# Mutating a nanobody against a bacterial Peptidase S12 Pab87-related C-terminal domain-containing protein

Target sequence: MRIDSKIYDAYVGQYELAPDFIITVSKEDNRLVAQAPGHPKIELLPESEIEFFVKEYDAQIMFVWSRNGEVTHSTIRLNGREAQAKKIK

Starting nanobody, the binder, numbered sequentially along its chain: QVQLVESGGGLVQVGGSLRLSCVVSGSDFDYFLEGWYRQAPGKRREMVADIFLGVTKNYAGSVKGRFTISRDNAKKTSYLQMNNVKPEDTGVYYCRLLLGDDYWGQGTQVTVSS

Co-folded model of the target and the binder:
């Protein structure tokens, strides 16, 4: 599935899973990339305009938009478990 | 109710080895982050080793090549193998699991003696 990568600009930022564990989402060559502290970068592949998956893992991330047109957090899912990661930057 | 029970701490000679264990109960063994942290007297708690999404591993530079994090899914246990220990490895070691909520063990003391 191909998505217009301009929407990715809204997803770029830092997402807090814990105060000392913050996931960085960035845009590289029209691809969306996530990175945990000290871990390799992971490409996020689109399932929709808001939901992305990781090819080698059973993991997904969904970006959540506010009524004001801003991304406020993401929901990260692993094997049926969910966590919220607040967008802090 | 997730519980973390740490064991294996104690006194170890410089250059020796020690294996820490963290047995997990009350949850499935799928975590966003699993890790070991330590705190020496007068210092902040620091990451020693972690596993992200059950797949990728990261180590603090000071322990790389000497410590190994691993897991046994059947026993729901995280391990920290400490080899070639140094005096600066002395501290309280905590296991950590992040699965929505952030869970920490009570800590186990490791003391490296010369």
């Amino acid at each position: 599935m191909r998505i217009d990568s301009k929407i990715y600009d809204a997803y770029v930022g830092q997402y807090e899973l814990a105060p000392d564990f913050i996931i960085t989402v960035s845009k590289e060559d029209n691809r969306l990339v996530a990175q945990a502290p000290g871990h390799p970068k992971i490409e996020l592949l689109p399932e929709s305009e808001i939901e992305f998956f990781v090819k080698e893992y059973d993991a997904q991330i969904m970006f959540v938009w506010s009524r004001n047109g801003e991304v406020t957090h993401s929901t990260i899912r692993l094997n049926g478990r969910e966590a919220q990661a607040k967008k802090i930057k | 109710q997730v519980q973390l029970v740490e064991s294996g701490g104690g006194l170890v000679q410089v250059g020796g080895s020690l294996r820490l264990s963290c047995v997990v109960s009350g949850s499935d063994f799928d975590y966003f982050l699993e890790g070991w942290y330590r705190q020496a007297p007068g210092k902040r708690r620091e990451m020693v080793a972690d596993i992200f999404l059950g797949v990728t591993k990261n180590y603090a530079g000071s322990v790389k090549g000497r410590f190994t994090i691993s897991r046994d899914n059947a026993k729901k246990t995280s391990y920290l193998q400490m080899n070639n220990v140094k005096p600066e490895d002395t501290g309280v070691y905590y296991c950590r699991l992040l699965l929505g909520d952030d869970y920490w063990g009570q800590g186990t003391q490791v003391t490296v003696s010369s």

All structures and binding changes here are computational predictions, not experimental observations.

## Variant 1

Q: Are the binder mutations D30Y/L98Y predicted to help binding, hinder it, or neither?

A: They are predicted to hinder it greatly. In the starting design, D30 in CDR1 hydrogen-bonds to target N79, and L98 in CDR3 rests against target L17 and A18. With two tyrosines, the complex cannot be modelled reliably. The bulky rings may not fit, but neither can be blamed individually. The starting sequence remains the working design.

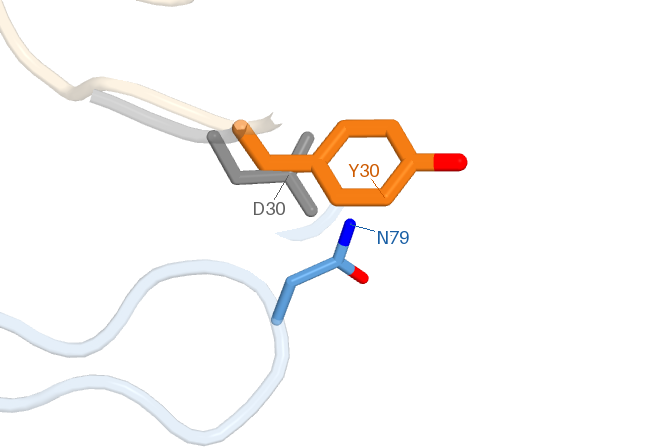
D30Y near target N79, overlaid on the earlier design's pose, with the old side chain gray, the new one orange and target residues blue. These views use one predicted model apiece and draw its polar contacts as dashes; the text counts only contacts that most of the models share.

## Variant 2

Q: Is the I51L variant worth pursuing for binding?

A: No, it is predicted to bind worse. Either side chain at this CDR2 position only grazes target H39, so the contacts do not explain the loss. I51 stays.

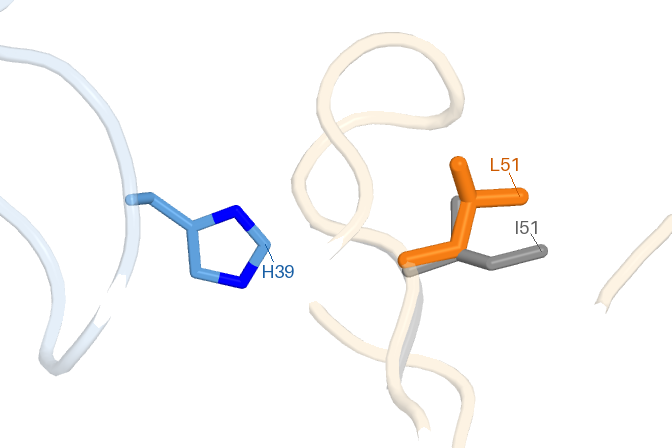
I51L near target H39.

## Variant 3

Q: Could F32I weaken the modelled interaction with the target?

A: Unlikely; it is predicted to strengthen it. In CDR1, F32 lies against target I76, R77, L78, E82 and A83, while isoleucine contacts just L17 and I76. Other binder residues gain ground: L53 reaches target A59, L98 reaches F21, and L99 reaches A83. The smaller side chain may let the surrounding loops settle closer to this largely hydrophobic surface. F32I enters the working design.

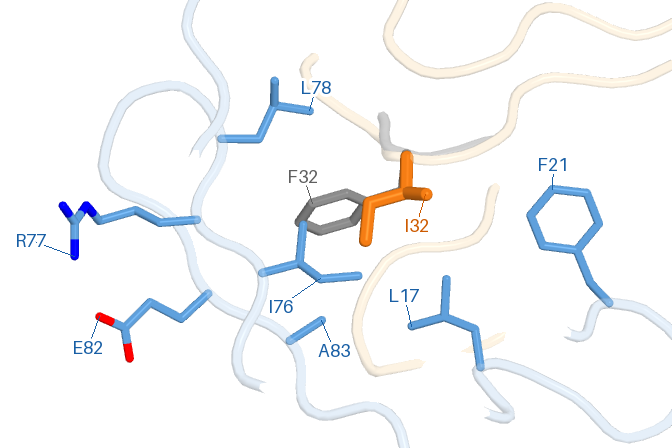
F32I with target L17, F21, I76, R77, L78, E82 and A83.

## Variant 4

Q: True or false: I32V/D50E is expected to outperform the working design in binding.

A: False, it is predicted to underperform. Valine still contacts target L17 and I76, and the longer acid at CDR2 position 50 still hydrogen-bonds to target H39. Binder L53 loses target A59, but binder D28, Y31 and T56 gain contacts with target N79, Y57 and I42, respectively. These shifts give no clear reason for the decline, and neither mutation is kept.

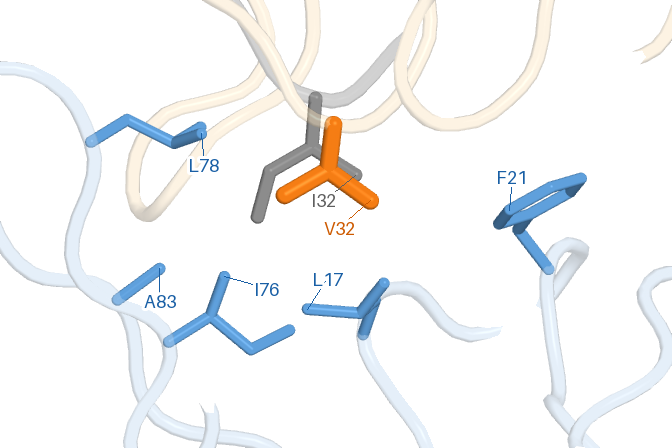
I32V with target L17, F21, I76, L78 and A83.

## Variant 5

Q: If we make L98I, do we lose predicted affinity?

A: Yes, predicted affinity falls. Binder L98 contacts target A18 and F21, whereas isoleucine keeps only F21, and neighbouring binder L99 loses target A83. The two isomers are similarly hydrophobic, so shape probably matters: branching nearer the backbone seems to fit this spot less well. L98 stays.

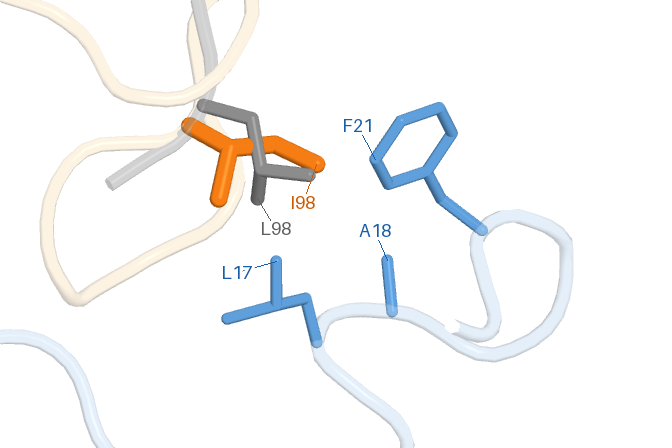
L98I with target L17, A18 and F21.

## Variant 6

Q: What is the predicted verdict on L33W/N58L/R96K: a help, a hindrance, or neither?

A: A major hindrance to predicted binding. In the working design, L33 in CDR1 contacts target F21, N58 in CDR2 lies against target G38 and H39, and R96 in CDR3 forms a salt bridge with target D20. The variant yields no dependable model of the complex. Added bulk, lost polarity or altered charge pairing could each contribute, and all three mutations are dropped.

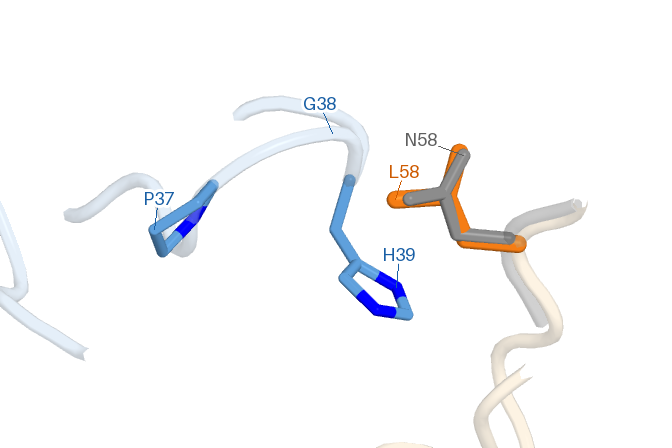
N58L, overlaid on the earlier design's pose, near target P37, G38 and H39.

## Variant 7

Q: Does K57H/L98K merit pursuing for binding?

A: No, it is predicted to bind far worse. Binder position 57 in CDR2 hardly meets target H39 as either residue. Lysine at 98 contacts target L17 in place of A18 and F21, while binder D30 loses its hydrogen bond to target N79 and binder L99 loses target A83. A charge on this hydrophobic patch is the likelier culprit, though it is not tested alone. Neither mutation is kept.

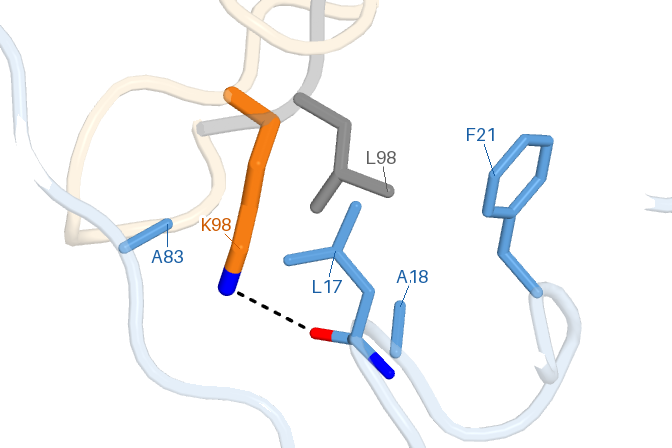
L98K with target L17, A18, F21 and A83.

## Variant 8

Q: Might V55I/L99I weaken the modelled interaction?

A: Yes, it likely weakens it. Isoleucine at CDR2 position 55 contacts target Y57 just as valine does. In CDR3, however, L99 sits against target R81 and A83, while I99 only skims R81, E82 and A83. Binder S27 also loses a hydrogen bond to target R81, and binder L53 loses target A59. Looser packing at 99 is a plausible but unproven cause. The working design is unchanged.

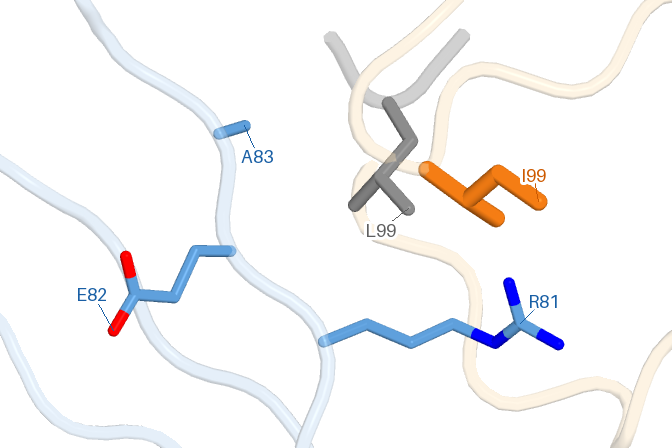
L99I with target R81, E82 and A83.

## Variant 9

Q: True or false: L53F/L98Y is expected to bind better than the working design.

A: False, it is predicted to fall far short. The mutations replace CDR2's L53, which contacts target Y57 and A59, and L98, which contacts target A18 and F21. No trustworthy binding arrangement emerges. Both variants containing L98Y behave this way, suggesting that the ring fits poorly, although each carries a second mutation. Both leucines stay.

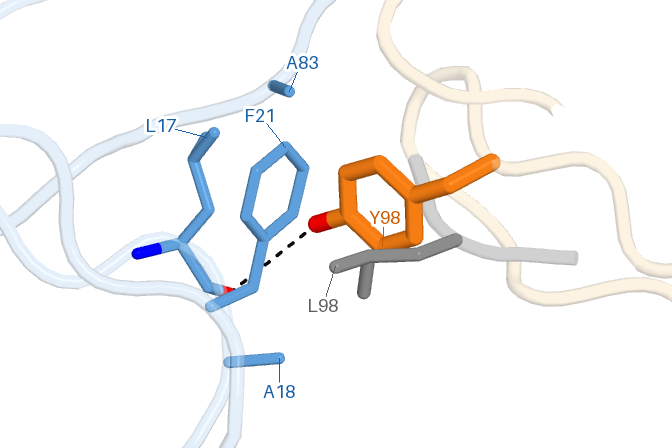
L98Y with target L17, A18, F21 and A83.

## Variant 10

Q: Does making Y31F/T56H cost predicted affinity?

A: No, predicted affinity stays about the same. Binder position 31 in CDR1 only brushes target L78 and R81, with or without its hydroxyl. In CDR2, H56 keeps threonine's backbone hydrogen bond to target H39. It trades the other H39 bond and a P40 contact for hydrogen bonding and packing with target Y57, which may be an even exchange. The pair is not adopted.

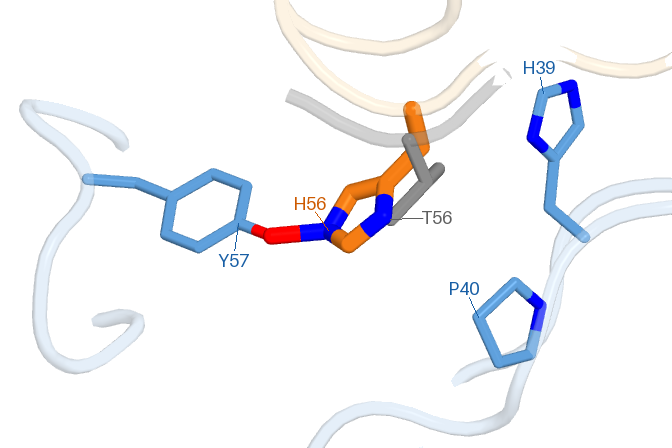
T56H with target H39, P40 and Y57.

## Variant 11

Q: Should D28Y/N58R help predicted binding, hinder it, or neither?

A: It should hinder it. In CDR1, D28 makes a backbone hydrogen bond with target R81, whereas tyrosine finds no lasting partner. Binder R58 keeps target G38 and hydrogen-bonds to the backbone of P37, but gives up asparagine's contact with H39. Binder T56 also loses its backbone bond to H39, and binder L53 loses target A59. The losses seem to outweigh the new bond, and both mutations are dropped.

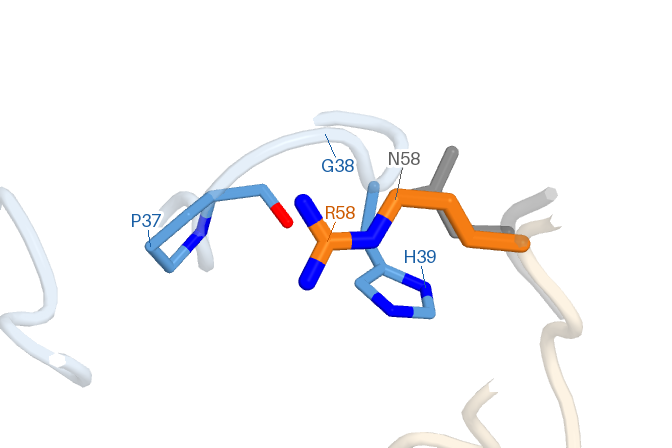
N58R with target P37, G38 and H39.

## Variant 12

Q: Is I32L/T56W worth taking further for binding?

A: No, its predicted binding is weaker. Binder L32 keeps target L17 but loses I76. Binder W56 lies against target I42 and Y57, giving up threonine's P40 contact and both hydrogen bonds to H39. Binder L53 shifts from target Y57 and A59 to L78. Either the lost packing or the lost hydrogen bonds could be responsible. I32 and T56 stay.

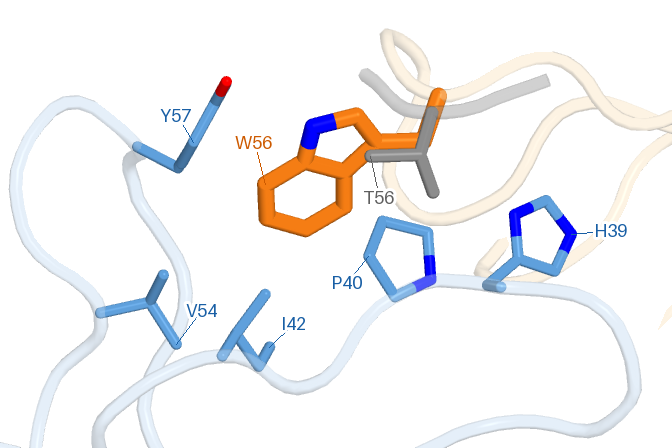
T56W with target H39, P40, I42, V54 and Y57.

## Variant 13

Q: Could L99F weaken predicted binding?

A: Unlikely; it is expected to stay similar. The binder's phenylalanine keeps leucine's contacts with target R81 and A83 and adds L78 and E82. There appears to be room for a ring, but the wider contact brings no clear predicted gain. The working design is unchanged.

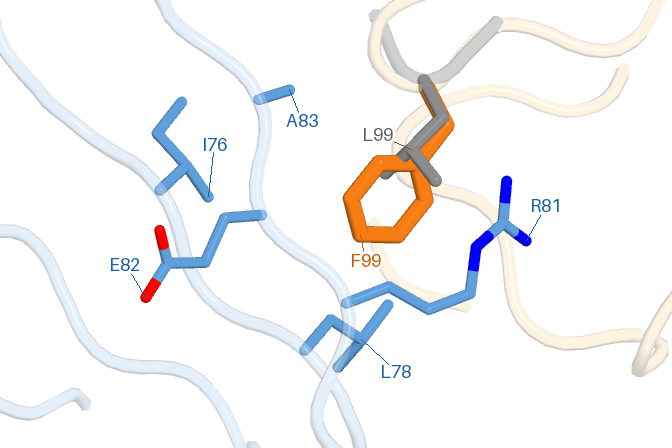
L99F with target I76, L78, R81, E82 and A83.

## Variant 14

Q: True or false: V55R/T56S/L99F is predicted to outperform the working design in binding.

A: True, it is predicted to bind better. Binder R55 keeps valine's contact with target Y57 and adds a hydrogen bond to the backbone of target E56. Binder S56 preserves both hydrogen bonds to target H39 and rests against it instead of P40. Binder F99 again spans target L78, R81, E82 and A83. Since L99F alone makes little difference, the gain probably involves the CDR2 mutations, perhaps through arginine's long reach. All three enter the working design.

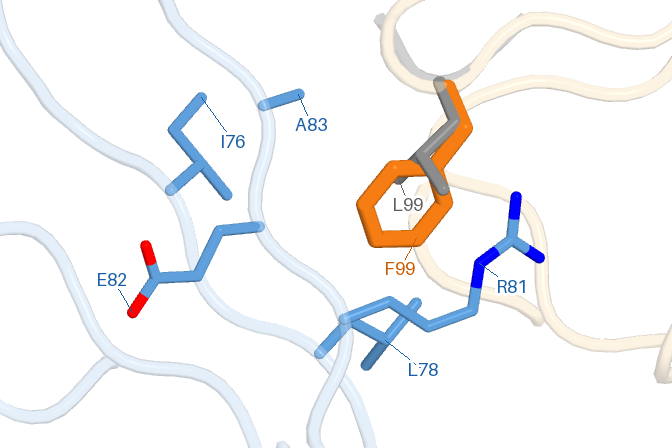
L99F with target I76, L78, R81, E82 and A83.

## Variant 15

Q: If we make Y31V/G54L, does predicted affinity drop?

A: No, predicted affinity rises. Binder V31, like tyrosine, scarcely reaches target L78 and R81. In CDR2, G54 has no consistent contact, while leucine supplies a hydrophobic side chain against target L78. Binder D28 gains packing and a salt bridge with target R81, and binder F52 reaches target I42, although binder D30 loses its packing against target N79. Covering L78 may help, but the two mutations' effects cannot be separated. Both join the working design.

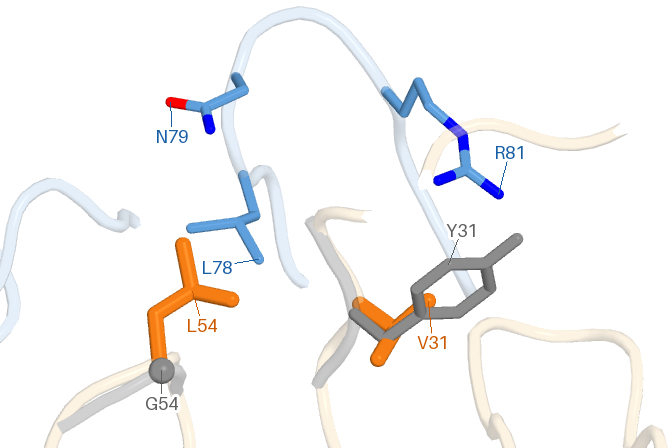
Y31V/G54L with target L78, N79 and R81.

## Variant 16

Q: What is the verdict on L54F for predicted binding: a help, a hindrance, or neither?

A: A predicted hindrance. The binder's phenylalanine still contacts target L78, but binder L98 loses target L17. The larger, stiffer ring may nudge the nanobody out of its best fit. L54 stays.

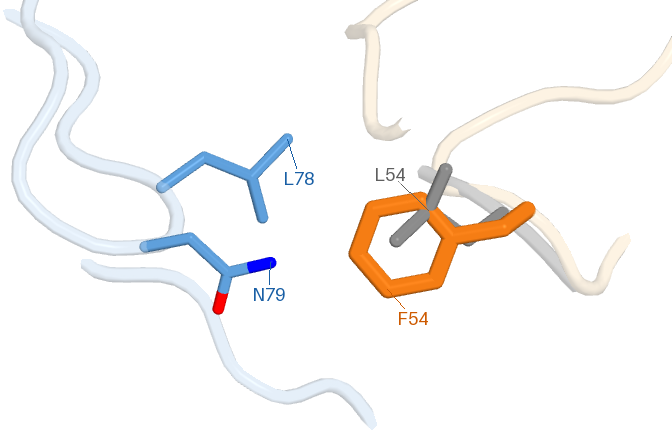
L54F with target L78 and N79.

## What this target wants from a binder

The best design is variant 15, which carries Y31V/F32I/G54L/V55R/T56S/L99F. It is predicted to bind far better than the starting nanobody, and its interface is modelled with confidence.

Final sequence: QVQLVESGGGLVQVGGSLRLSCVVSGSDFDVILEGWYRQAPGKRREMVADIFLLRSKNYAGSVKGRFTISRDNAKKTSYLQMNNVKPEDTGVYYCRLLFGDDYWGQGTQVTVSS

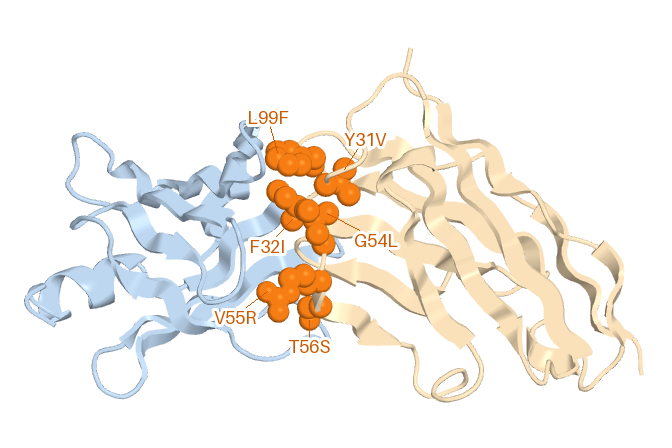
The whole final complex, with the target pale blue, the binder pale orange and side chains that differ from the start as orange spheres.

The predictions favor well-fitted hydrophobic side chains over the target's strands. Binder I32 covers target L17 and I76, and binder L98 covers L17, A18 and F21. These two positions and L54, against target L78, have the most direct support from single mutations. Binder L33 and F52 also meet target F21, with F52 extending to I23, A36, H39 and I42, while binder L53 meets target Y57 and A59. Position 99 accepts leucine or phenylalanine beside target R81 and A83.

Around this core, the favored design uses polar and charged partners. Binder D28 pairs with target R81, and binder R96 with target D20. Binder D30 hydrogen-bonds to target N79, binder D50 and S56 to target H39, and binder R55 to the backbone of target E56, while binder N58 lies against target G38 and H39. None of these is tested alone. Binder D102 remains near the like-charged target D20, with unknown effect.

The predictions argue against phenylalanine at binder positions 32 and 54, isoleucine at 98 and leucine at 51. With less certainty, because they come only in combinations, they also disfavor tyrosine or lysine at 98, isoleucine at 99 and tryptophan at 56. Overall, they favor side chains whose shape suits the site and preserves neighbouring contacts over those that simply touch more of the target.